# Antibody Fv designs against the bacterial addiction module toxin RelE

Target sequence: MQVVYSQTSAKQLKKLPKNTQVKTLQIINKLKQNPLSGKPLQGGFKHLRSLRIWPYRIVYLFNSNNQTIFINVIQHRKDVYK

Starting Fv: VH: QVQLLESGAVLARPGTSVKISCKASGFTYTYSSSHWVKQRPGQGLEWIGGNDTDDGEVMYDPKFQGRVTITADTSTSTVFMELSSLRSEDTAVYYCARIVYNLEMYWGQGTLVTVSS VL: DIQMTQSPSSLSASVGDRVTITCKASQDIINVLSWYQQKPEKAPKSLIYYYNYLADGVPSRFSGSGSGTDYTLTISSLQPEDFATYYCLQGLKPPYTFGGGTKVEIK

This is the structural model for those sequences.
């Protein structure tokens, strides 16, 4: 199982506080064991899934053909209501 | 319905500047980037630059560095590209594009810029 | 900078033919490659992202494959509406770079 970071997500990861970086990497390691564990994104992004790591979420794509998790973005949640 | 609407065609003289706008509507605006792409008549696509709407970081292809400025107005969901010191080879269609979740790209209709003396 | 070499630059094919278009990157792009269709006087449309995922509304006759530096777009049974120019784009590292395009003519 390979993990590949987009340029955006690599930059976002490096900007996180160190304790949050550690938690994020731990969640990504767990994702390697169950790559479909994230919730599917809605609104026409049928191949994308997300996992929460408060106050952030990880948006990723799992490609079973090459056993790769592609980390698209690691984004701060800006909408607290919805 | 995600839509990107660019400003109208421009006729410009060499040595002047042009500023093109690109207004987004229908976006669930979260963590997108904006990009500008040039296409000369009968030619292929060329990336000019873009900005990360999350942190405002702007990047340019070195070929355009120093002549291009990309800015954004988040209150109107509009991105701008200004190209200065225009030359005849800048005659092209300029597309704005937005990438959502670093994956899906949405395109504007294109803005024709004609540079003639 | 990553160079993208797309081939062929043009081709002619009949309706029903299998069409194959290739892009070669100057270095490994780790499947971060997309394909676009552009018809005359129109903006490009997304066909495939992350080397082999079809964009919404794209017919299943389109497929992507490849790895490392070598990527392929395939149209399994060419249709009249597939007359267009096709571009690959590497999205791994700025400056992002397009292939030179492949014009598909239907005869």
């Amino acid at each position: 199982m390979q993990v590949v970071y987009s340029q955006t997500s690599a930059k976002q990861l490096k900007k996180l506080p160190k304790n949050t970086q550690v938690k994020t990497l731990q969640i990504i390691n767990k994702l390697k064991q169950n790559p479909l564990s994230g919730k599917p994104l809605q609104g026409g992004f049928k191949h994308l899934r997300s996992l929460r790591i408060w106050p952030y979420r990880i948006v990723y794509l799992f490609n079973s053909n090459n056993q790769t998790i592609f980390i698209n973005v690691i984004q701060h949640r800006k909408d607290v209501y919805k | 319905q995600v839509q990107l609407l660019e400003s109208g065609a421009v006729l410009a003289r060499p040595g002047t500047s042009v500023k093109i706008s690109c207004k987004a509507s229908g976006f669930t605006y979260t963590y997108s980037s904006s990009h500008w792409v040039k296409q000369r008549p009968g030619q292929g696509l060329e990336w000019i630059g873009g900005n990360d709407t999350d942190d405002g970081e702007v990047m340019y292809d070195p070929k355009f560095q120093g002549r291009v400025t990309i800015t954004a107005d988040t209150s109107t969901s509009t991105v701008f590209m200004e190209l200065s010191s225009l030359r005849s080879e800048d005659t092209a269609v300029y597309y704005c594009a937005r990438i959502v979740y670093n994956l899906e790209m949405y395109w504007g209709q294109g803005t024709l810029v004609t540079v003639s003396s | 900078d990553i160079q993208m070499t797309q081939s062929p630059s043009s081709l002619s094919a009949s309706v029903g033919d299998r069409v194959t278009i290739t892009c070669k990157a100057s270095q490994d792009i780790i499947n971060v490659l997309s394909w676009y269709q552009q018809k005359p006087e129109k903006a490009p449309k997304s066909l495939i992202y992350y080397y082999n995922y079809l964009a919404d509304g794209v017919p299943s006759r389109f497929s992507g494959s490849g790895s490392g530096t070598d990527y392929t777009l395939t149209i399994s049974s060419l249709q009249p509406e597939d007359f267009a120019t096709y571009y690959c784009l590497q999205g791994l590292k700025p400056p992002y770079t397009f292939g030179g395009g492949t014009k598909v003519e239907i005869k």

Binder residues carry the prefix H: (heavy chain) or L: (light chain), and target residues have none. Numbering is sequential along each chain and follows no antibody scheme. All structures and binding effects described here were computed, and none was measured.

The site on RelE centred on a hydrophobic surface formed by loop residues Leu41, Phe45 and Leu48 and strand residues Val59, Leu61, Phe70 and Val73. In the starting design, CDR-H3 and the tyrosines of CDR-L2 covered this surface, while acidic residues of CDR-H2 faced Lys11 and Lys15 on a helix. Each design was made from, and compared with, the best one so far, called the reference.

## 1. H:D55A + L:Y96G

H:Asp55 in CDR-H2 formed salt bridges with Lys11 and Lys15, and L:Tyr96 in CDR-L3 only grazed Gln7. The predicted effect of the pair was strongly negative. The variant could not be placed on the target with confidence, so its contacts were unknown. Alanine cannot pair with lysine, and glycine removes a ring that may have supported neighbouring loops. Either loss could have been responsible.

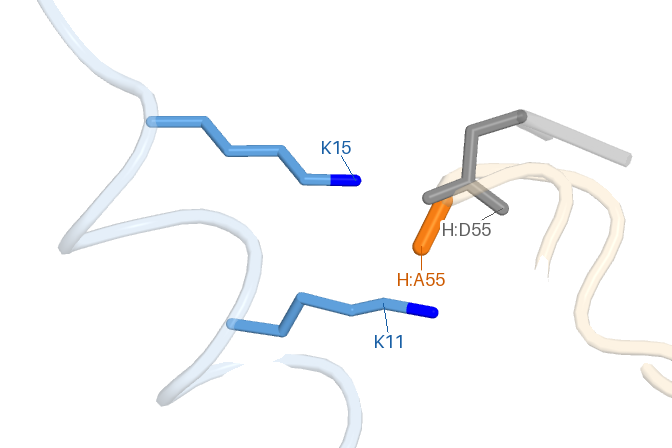
H:D55A near Lys11 and Lys15, with the variant laid onto the earlier design's pose, the old side chain in gray, the new one in orange and target residues in blue. In every panel, a dashed line is a polar contact in that particular model; the discussion ignores those that don't recur across predictions.

## 2. L:Y49F

L:Tyr49, a framework residue, brushed against His47. Removing its hydroxyl left the modelled interaction about the same, and the reference stood. L:Phe49 made no consistent contact with the target, which suggested that the hydroxyl had contributed little.

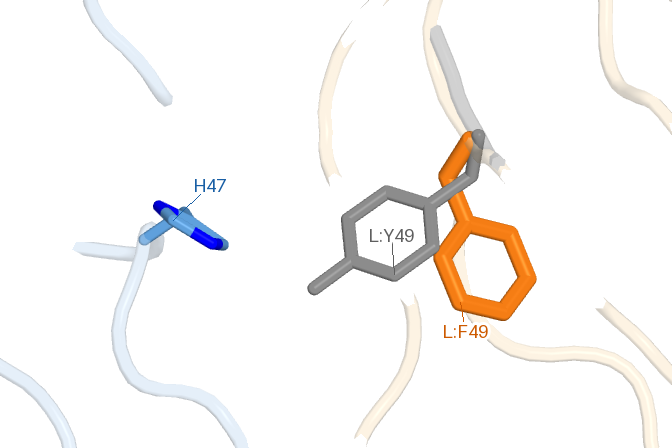
L:Y49F beside His47.

## 3. H:N102L

H:Asn102 in CDR-H3 lay against Ser6 and hydrogen-bonded to it. With leucine there, predicted binding was essentially unchanged, and the mutation was not kept. H:Leu102 packed against Asn72 instead, while H:Asp54 came close to the like-charged Asp79. The new packing may have roughly made up for the lost hydrogen bond.

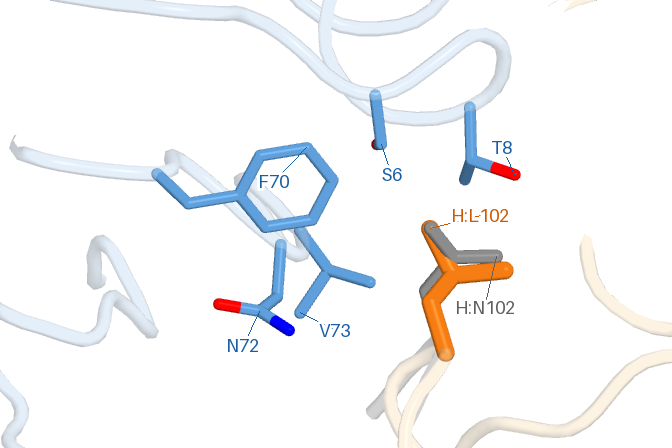
H:N102L among Ser6, Thr8, Phe70, Asn72 and Val73.

## 4. H:E57D + L:D56Q

Both original residues made salt bridges: H:Glu57 in CDR-H2 with Lys11, and L:Asp56 in CDR-L2 with Lys46. The predicted effect was neutral, so the reference stayed. The shorter H:Asp57 still reached Lys11, whereas L:Gln56 lost the charge pair and only skimmed Gly44. Unless the mutations offset each other, the Lys46 bridge was worth little.

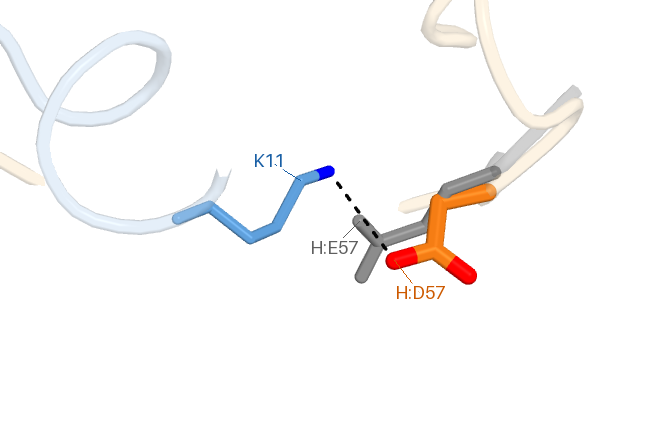
H:E57D next to Lys11.

## 5. L:D56S

Here L:Asp56, the partner of Lys46, was replaced on its own. The design was predicted to bind about as tightly as the reference and was not adopted. L:Ser56 made marginal contact with Gly44, and L:Tyr51 gained packing against Asn63. Together with design 4, this implied that the Lys46 bridge was dispensable, as salt bridges exposed to water often are.

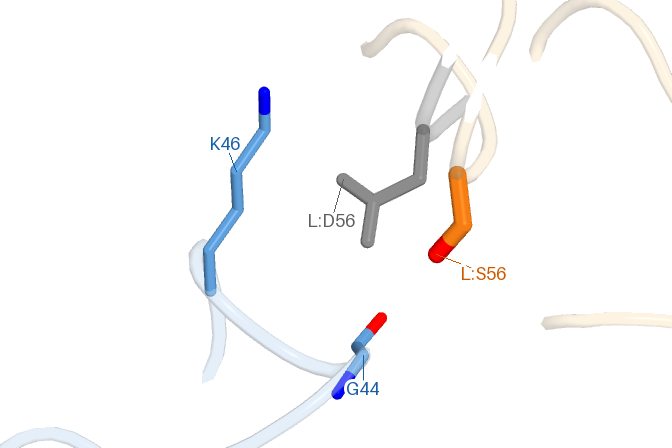
L:D56S near Gly44 and Lys46.

## 6. H:Y106M + L:Y96E

H:Tyr106 in CDR-H3 had no lasting target contact, and L:Tyr96 touched Gln7 only lightly. The modelled interaction became far weaker. No reliable pose emerged, and the sparse original contacts did not explain why. Designs 1 and 6 both removed L:Tyr96, hinting at a structural role where the heavy and light chains meet, but each also carried a second mutation.

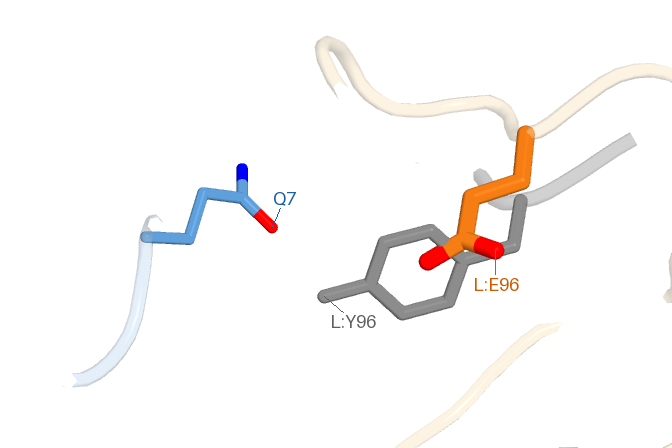
L:Y96E beside Gln7.

## 7. H:I99L + L:P94G

H:Ile99 in CDR-H3 made no steady contact with RelE, while L:Pro94 in CDR-L3 packed against Gln7. This design was predicted to bind much more tightly and became the reference.

H:Leu99 also stayed off the target, but the backbone of L:Gly94 hydrogen-bonded to Gln7. Elsewhere, H:Tyr29 gained packing on Phe45 and L:Asn31 a hydrogen bond to Asn66. Glycine has the backbone NH that proline lacks and allows more conformations, which may have let the loop settle against Gln7. H:Leu99 could equally have helped by adjusting CDR-H3, since neither mutation was tested alone.

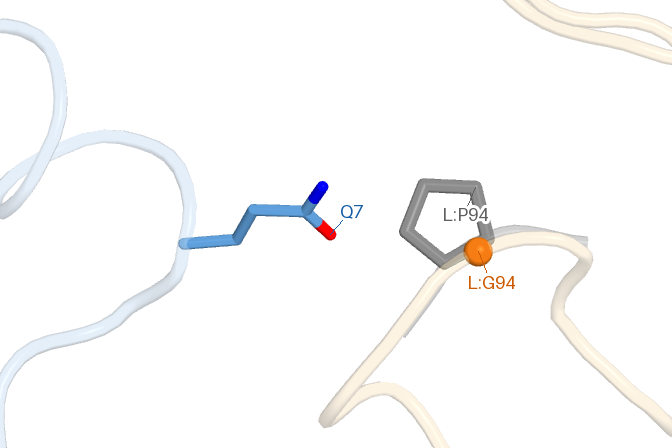
L:P94G next to Gln7.

## 8. H:Y29V + H:Y101M

H:Tyr29 in CDR-H1 rested on Gly43 and Phe45 and hydrogen-bonded to the Gly43 backbone. H:Tyr101 in CDR-H3 packed against Leu41, Phe45, Leu48, Val59 and Val73, with hydrogen bonds to Arg57 and, through its backbone, Asn72. Replacing both made little predicted difference, and design 7 remained the reference.

H:Met101 retained Leu48, Val59 and the backbone bond, while H:Val29 barely reached Arg57 and Asp79. H:Thr30 picked up Phe45, and H:Tyr31 picked up Thr8 and Val73, although the H:Asn102 bond to Ser6 and the L:Tyr96 bond to Gln7 disappeared. Methionine probably suited the hydrophobic pocket well enough, with CDR-H1 covering some of the vacated surface.

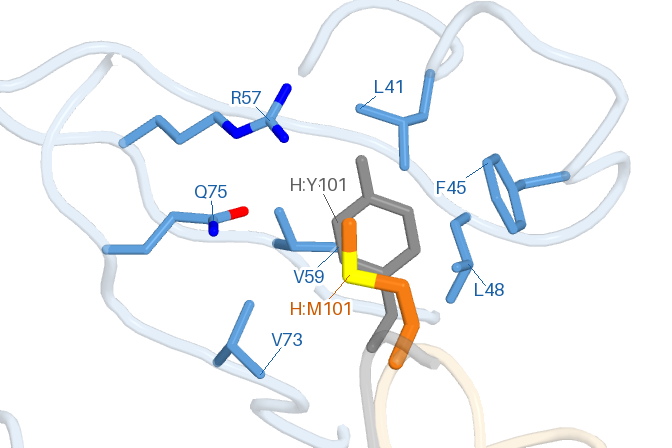
H:Y101M among Leu41, Phe45, Leu48, Arg57, Val59, Val73 and Gln75.

## 9. H:L103M + L:L54I

H:Leu103 in CDR-H3 packed on Leu48, and L:Leu54 in CDR-L2 just touched His47. Predicted binding weakened sharply, and the pair was dropped. H:Met103 still met Leu48, while L:Ile54 had no persistent contact. Further away, H:Tyr29 lost Phe45 and L:Asn31 lost Asn66. The local changes looked too small to explain the result, so one or both new shapes may have shifted how the Fv sat.

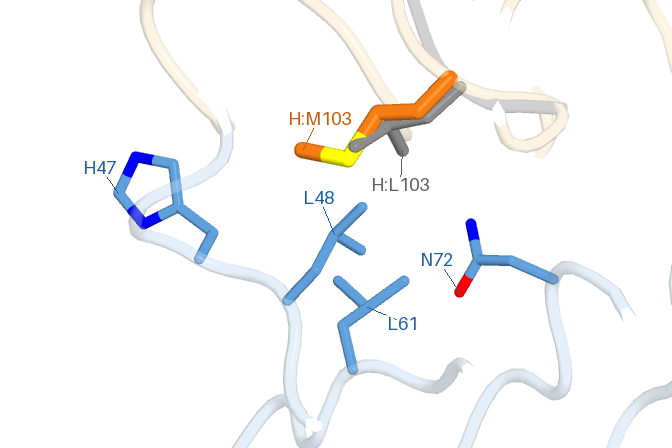
H:L103M near His47, Leu48, Leu61 and Asn72.

## 10. H:V100G

H:Val100 in CDR-H3 lay against Phe45. Without its side chain, the design was predicted to bind far more weakly. Its position on the target was too uncertain to assign contacts. Glycine presumably both uncovered Phe45 and loosened the loop that presented H:Tyr101.

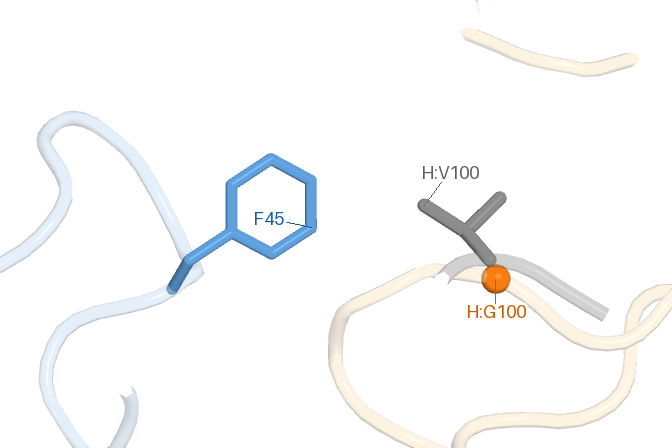
H:V100G beside Phe45.

## 11. H:Y101D + H:Y106R

H:Tyr101 filled the hydrophobic pocket, and in this reference H:Tyr106 packed on Phe45. The two charged replacements had a negative predicted effect and were not kept.

H:Asp101 held on to Phe45, Leu48 and the backbone bond to Asn72, but lost Leu41, Val59, Val73 and Arg57. H:Arg106 scarcely touched Phe45. H:Tyr31 gained Thr8 and Val73, H:Asn102 traded packing on Asn72 for a bond to its backbone, and L:Tyr96 lost its bond to Gln7. A short carboxylate among nonpolar side chains was a plausible cost, though the arginine may have contributed.

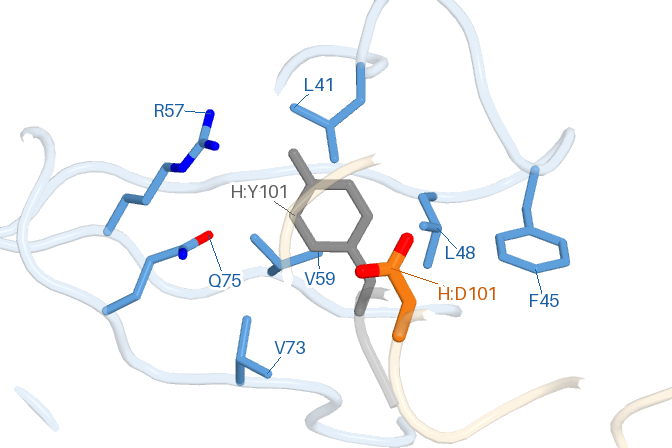
H:Y101D among Leu41, Phe45, Leu48, Arg57, Val59, Val73 and Gln75.

## 12. H:Y101R

This mutation alone replaced the ring that lay among Leu41, Phe45, Leu48, Val59 and Val73. The modelled interaction got much weaker, with no dependable pose. Arginine would bring a positive charge into a hydrophobic pocket bordered by Arg57. With methionine tolerated and both charged variants faring poorly, the position appeared to favor an uncharged, largely nonpolar side chain.

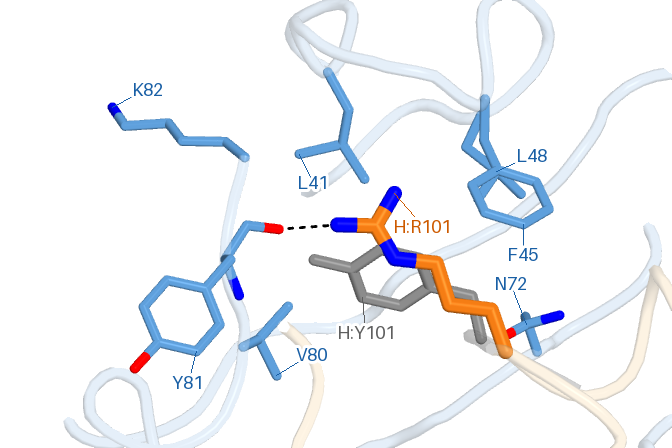
H:Y101R with Leu41, Phe45, Leu48, Asn72, Val80, Tyr81 and Lys82.

## 13. H:V100L + H:E104L

In CDR-H3, H:Val100 packed on Phe45 and H:Glu104 grazed it. The double leucine variant was predicted to bind more weakly, leaving the reference in place.

H:Leu100 kept Phe45, but H:Leu104 had no stable contact. New packing joined H:Tyr101 to Asn72, H:Asn102 to Phe70 and H:Met105 to Phe45. Meanwhile H:Tyr29 lost Phe45, and H:Asp52 and H:Asp55 lost their salt bridges to Lys11. The altered loop may have gained local packing at the expense of neighbouring loops.

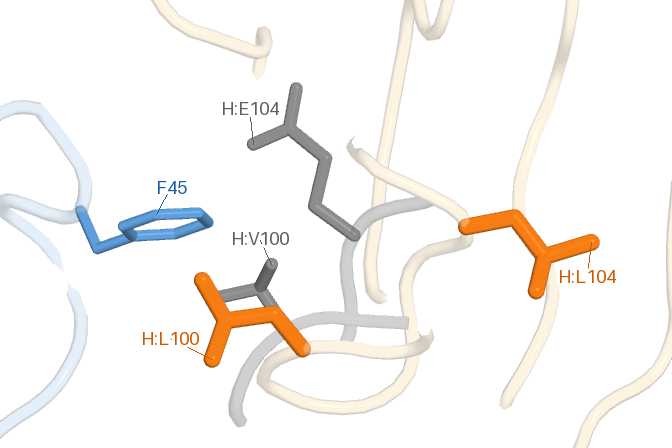
H:V100L + H:E104L around Phe45.

## 14. L:Y50T

L:Tyr50 in CDR-L2 covered Leu61, Asn63 and Phe70 and hydrogen-bonded to Asn66. Threonine weakened the modelled interaction and was not carried forward. L:Thr50 reached only Leu61. H:Tyr29 also lost Phe45, and H:Asn102 exchanged its bond to Ser6 for one to the Asn72 backbone. A small side chain was probably unable to span this strand surface as the ring had.

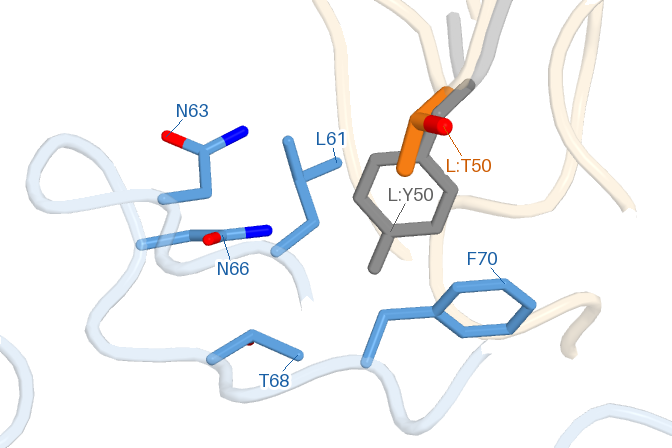
L:Y50T near Leu61, Asn63, Asn66, Thr68 and Phe70.

## 15. L:I30L

L:Ile30 in CDR-L1 packed against Val4. The predicted effect of leucine was positive, and this design became the reference. L:Leu30 packed against the same residue, so the contacts did not account for the gain. Moving the branch away from the backbone may have eased the fit.

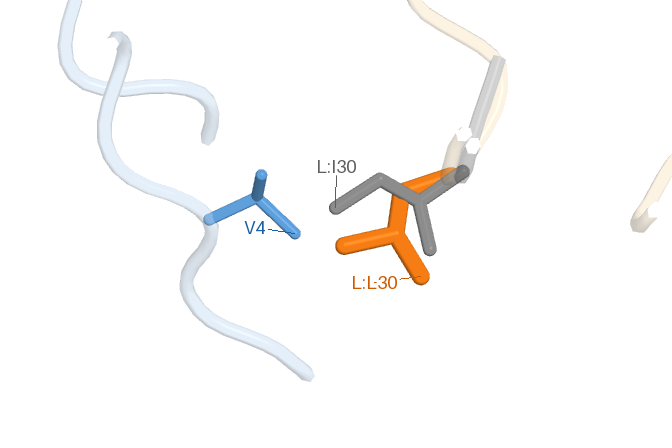
L:I30L against Val4.

## 16. H:D54E + H:E57D

In CDR-H2, H:Asp54 lay against Gln12 and close to the like-charged Asp79, while H:Glu57 paired with Lys11. The modelled interaction got stronger, and both mutations were kept.

H:Glu54 made no regular target contact, and H:Asp57 bridged both Lys11 and Lys15. H:Thr30 gained packing on Phe45, while H:Asp52 lost its bridge to Lys11. Relief of repulsion near Asp79 and better pairing with the lysines were both plausible causes. H:E57D had been part of a neutral pair in design 4, on an earlier reference, so neither mutation could be credited alone.

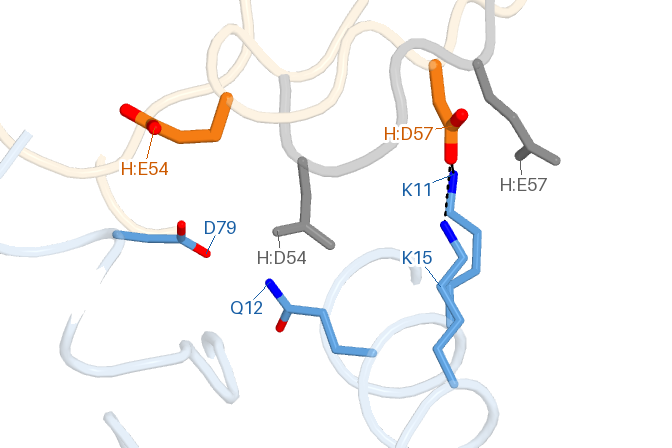
H:D54E + H:E57D near Lys11, Gln12, Lys15 and Asp79.

## Final design

Design 16 was the best overall, carrying H:D54E + H:E57D + H:I99L + L:I30L + L:P94G. It was predicted to bind far more tightly than the starting Fv, and its interface was modelled with confidence.

Final Fv: VH: QVQLLESGAVLARPGTSVKISCKASGFTYTYSSSHWVKQRPGQGLEWIGGNDTEDGDVMYDPKFQGRVTITADTSTSTVFMELSSLRSEDTAVYYCARLVYNLEMYWGQGTLVTVSS VL: DIQMTQSPSSLSASVGDRVTITCKASQDILNVLSWYQQKPEKAPKSLIYYYNYLADGVPSRFSGSGSGTDYTLTISSLQPEDFATYYCLQGLKGPYTFGGGTKVEIK

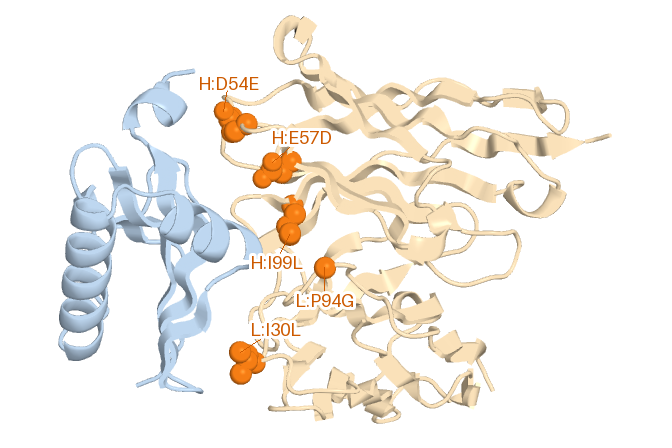
The whole final complex, with the target in pale blue, the binder in pale orange and side chains that differ from the start as orange spheres.

## What the predictions favored

The predictions favored nonpolar cover for the centre of the site: H:Val100 on Phe45, tyrosine or possibly methionine at H:101 in the pocket, H:Leu103 on Leu48 and Leu61, and a broad ring at L:50 across Leu61 and Phe70. Around this core, the best design had leucine at L:30 against Val4, aspartates at H:55 and H:57 facing the helix lysines, and glycine at L:94 bonding to Gln7, introduced together with H:Leu99. L:49, L:56 and H:102 tolerated the substitutions tried.

The predictions argued against charge at H:101, glycine at H:100 and a small residue at L:50. With less certainty, because the mutations came in pairs, they also discouraged replacing L:Tyr96, reshaping H:Leu103 or L:Leu54, and giving up salt bridges to Lys11 and Lys15.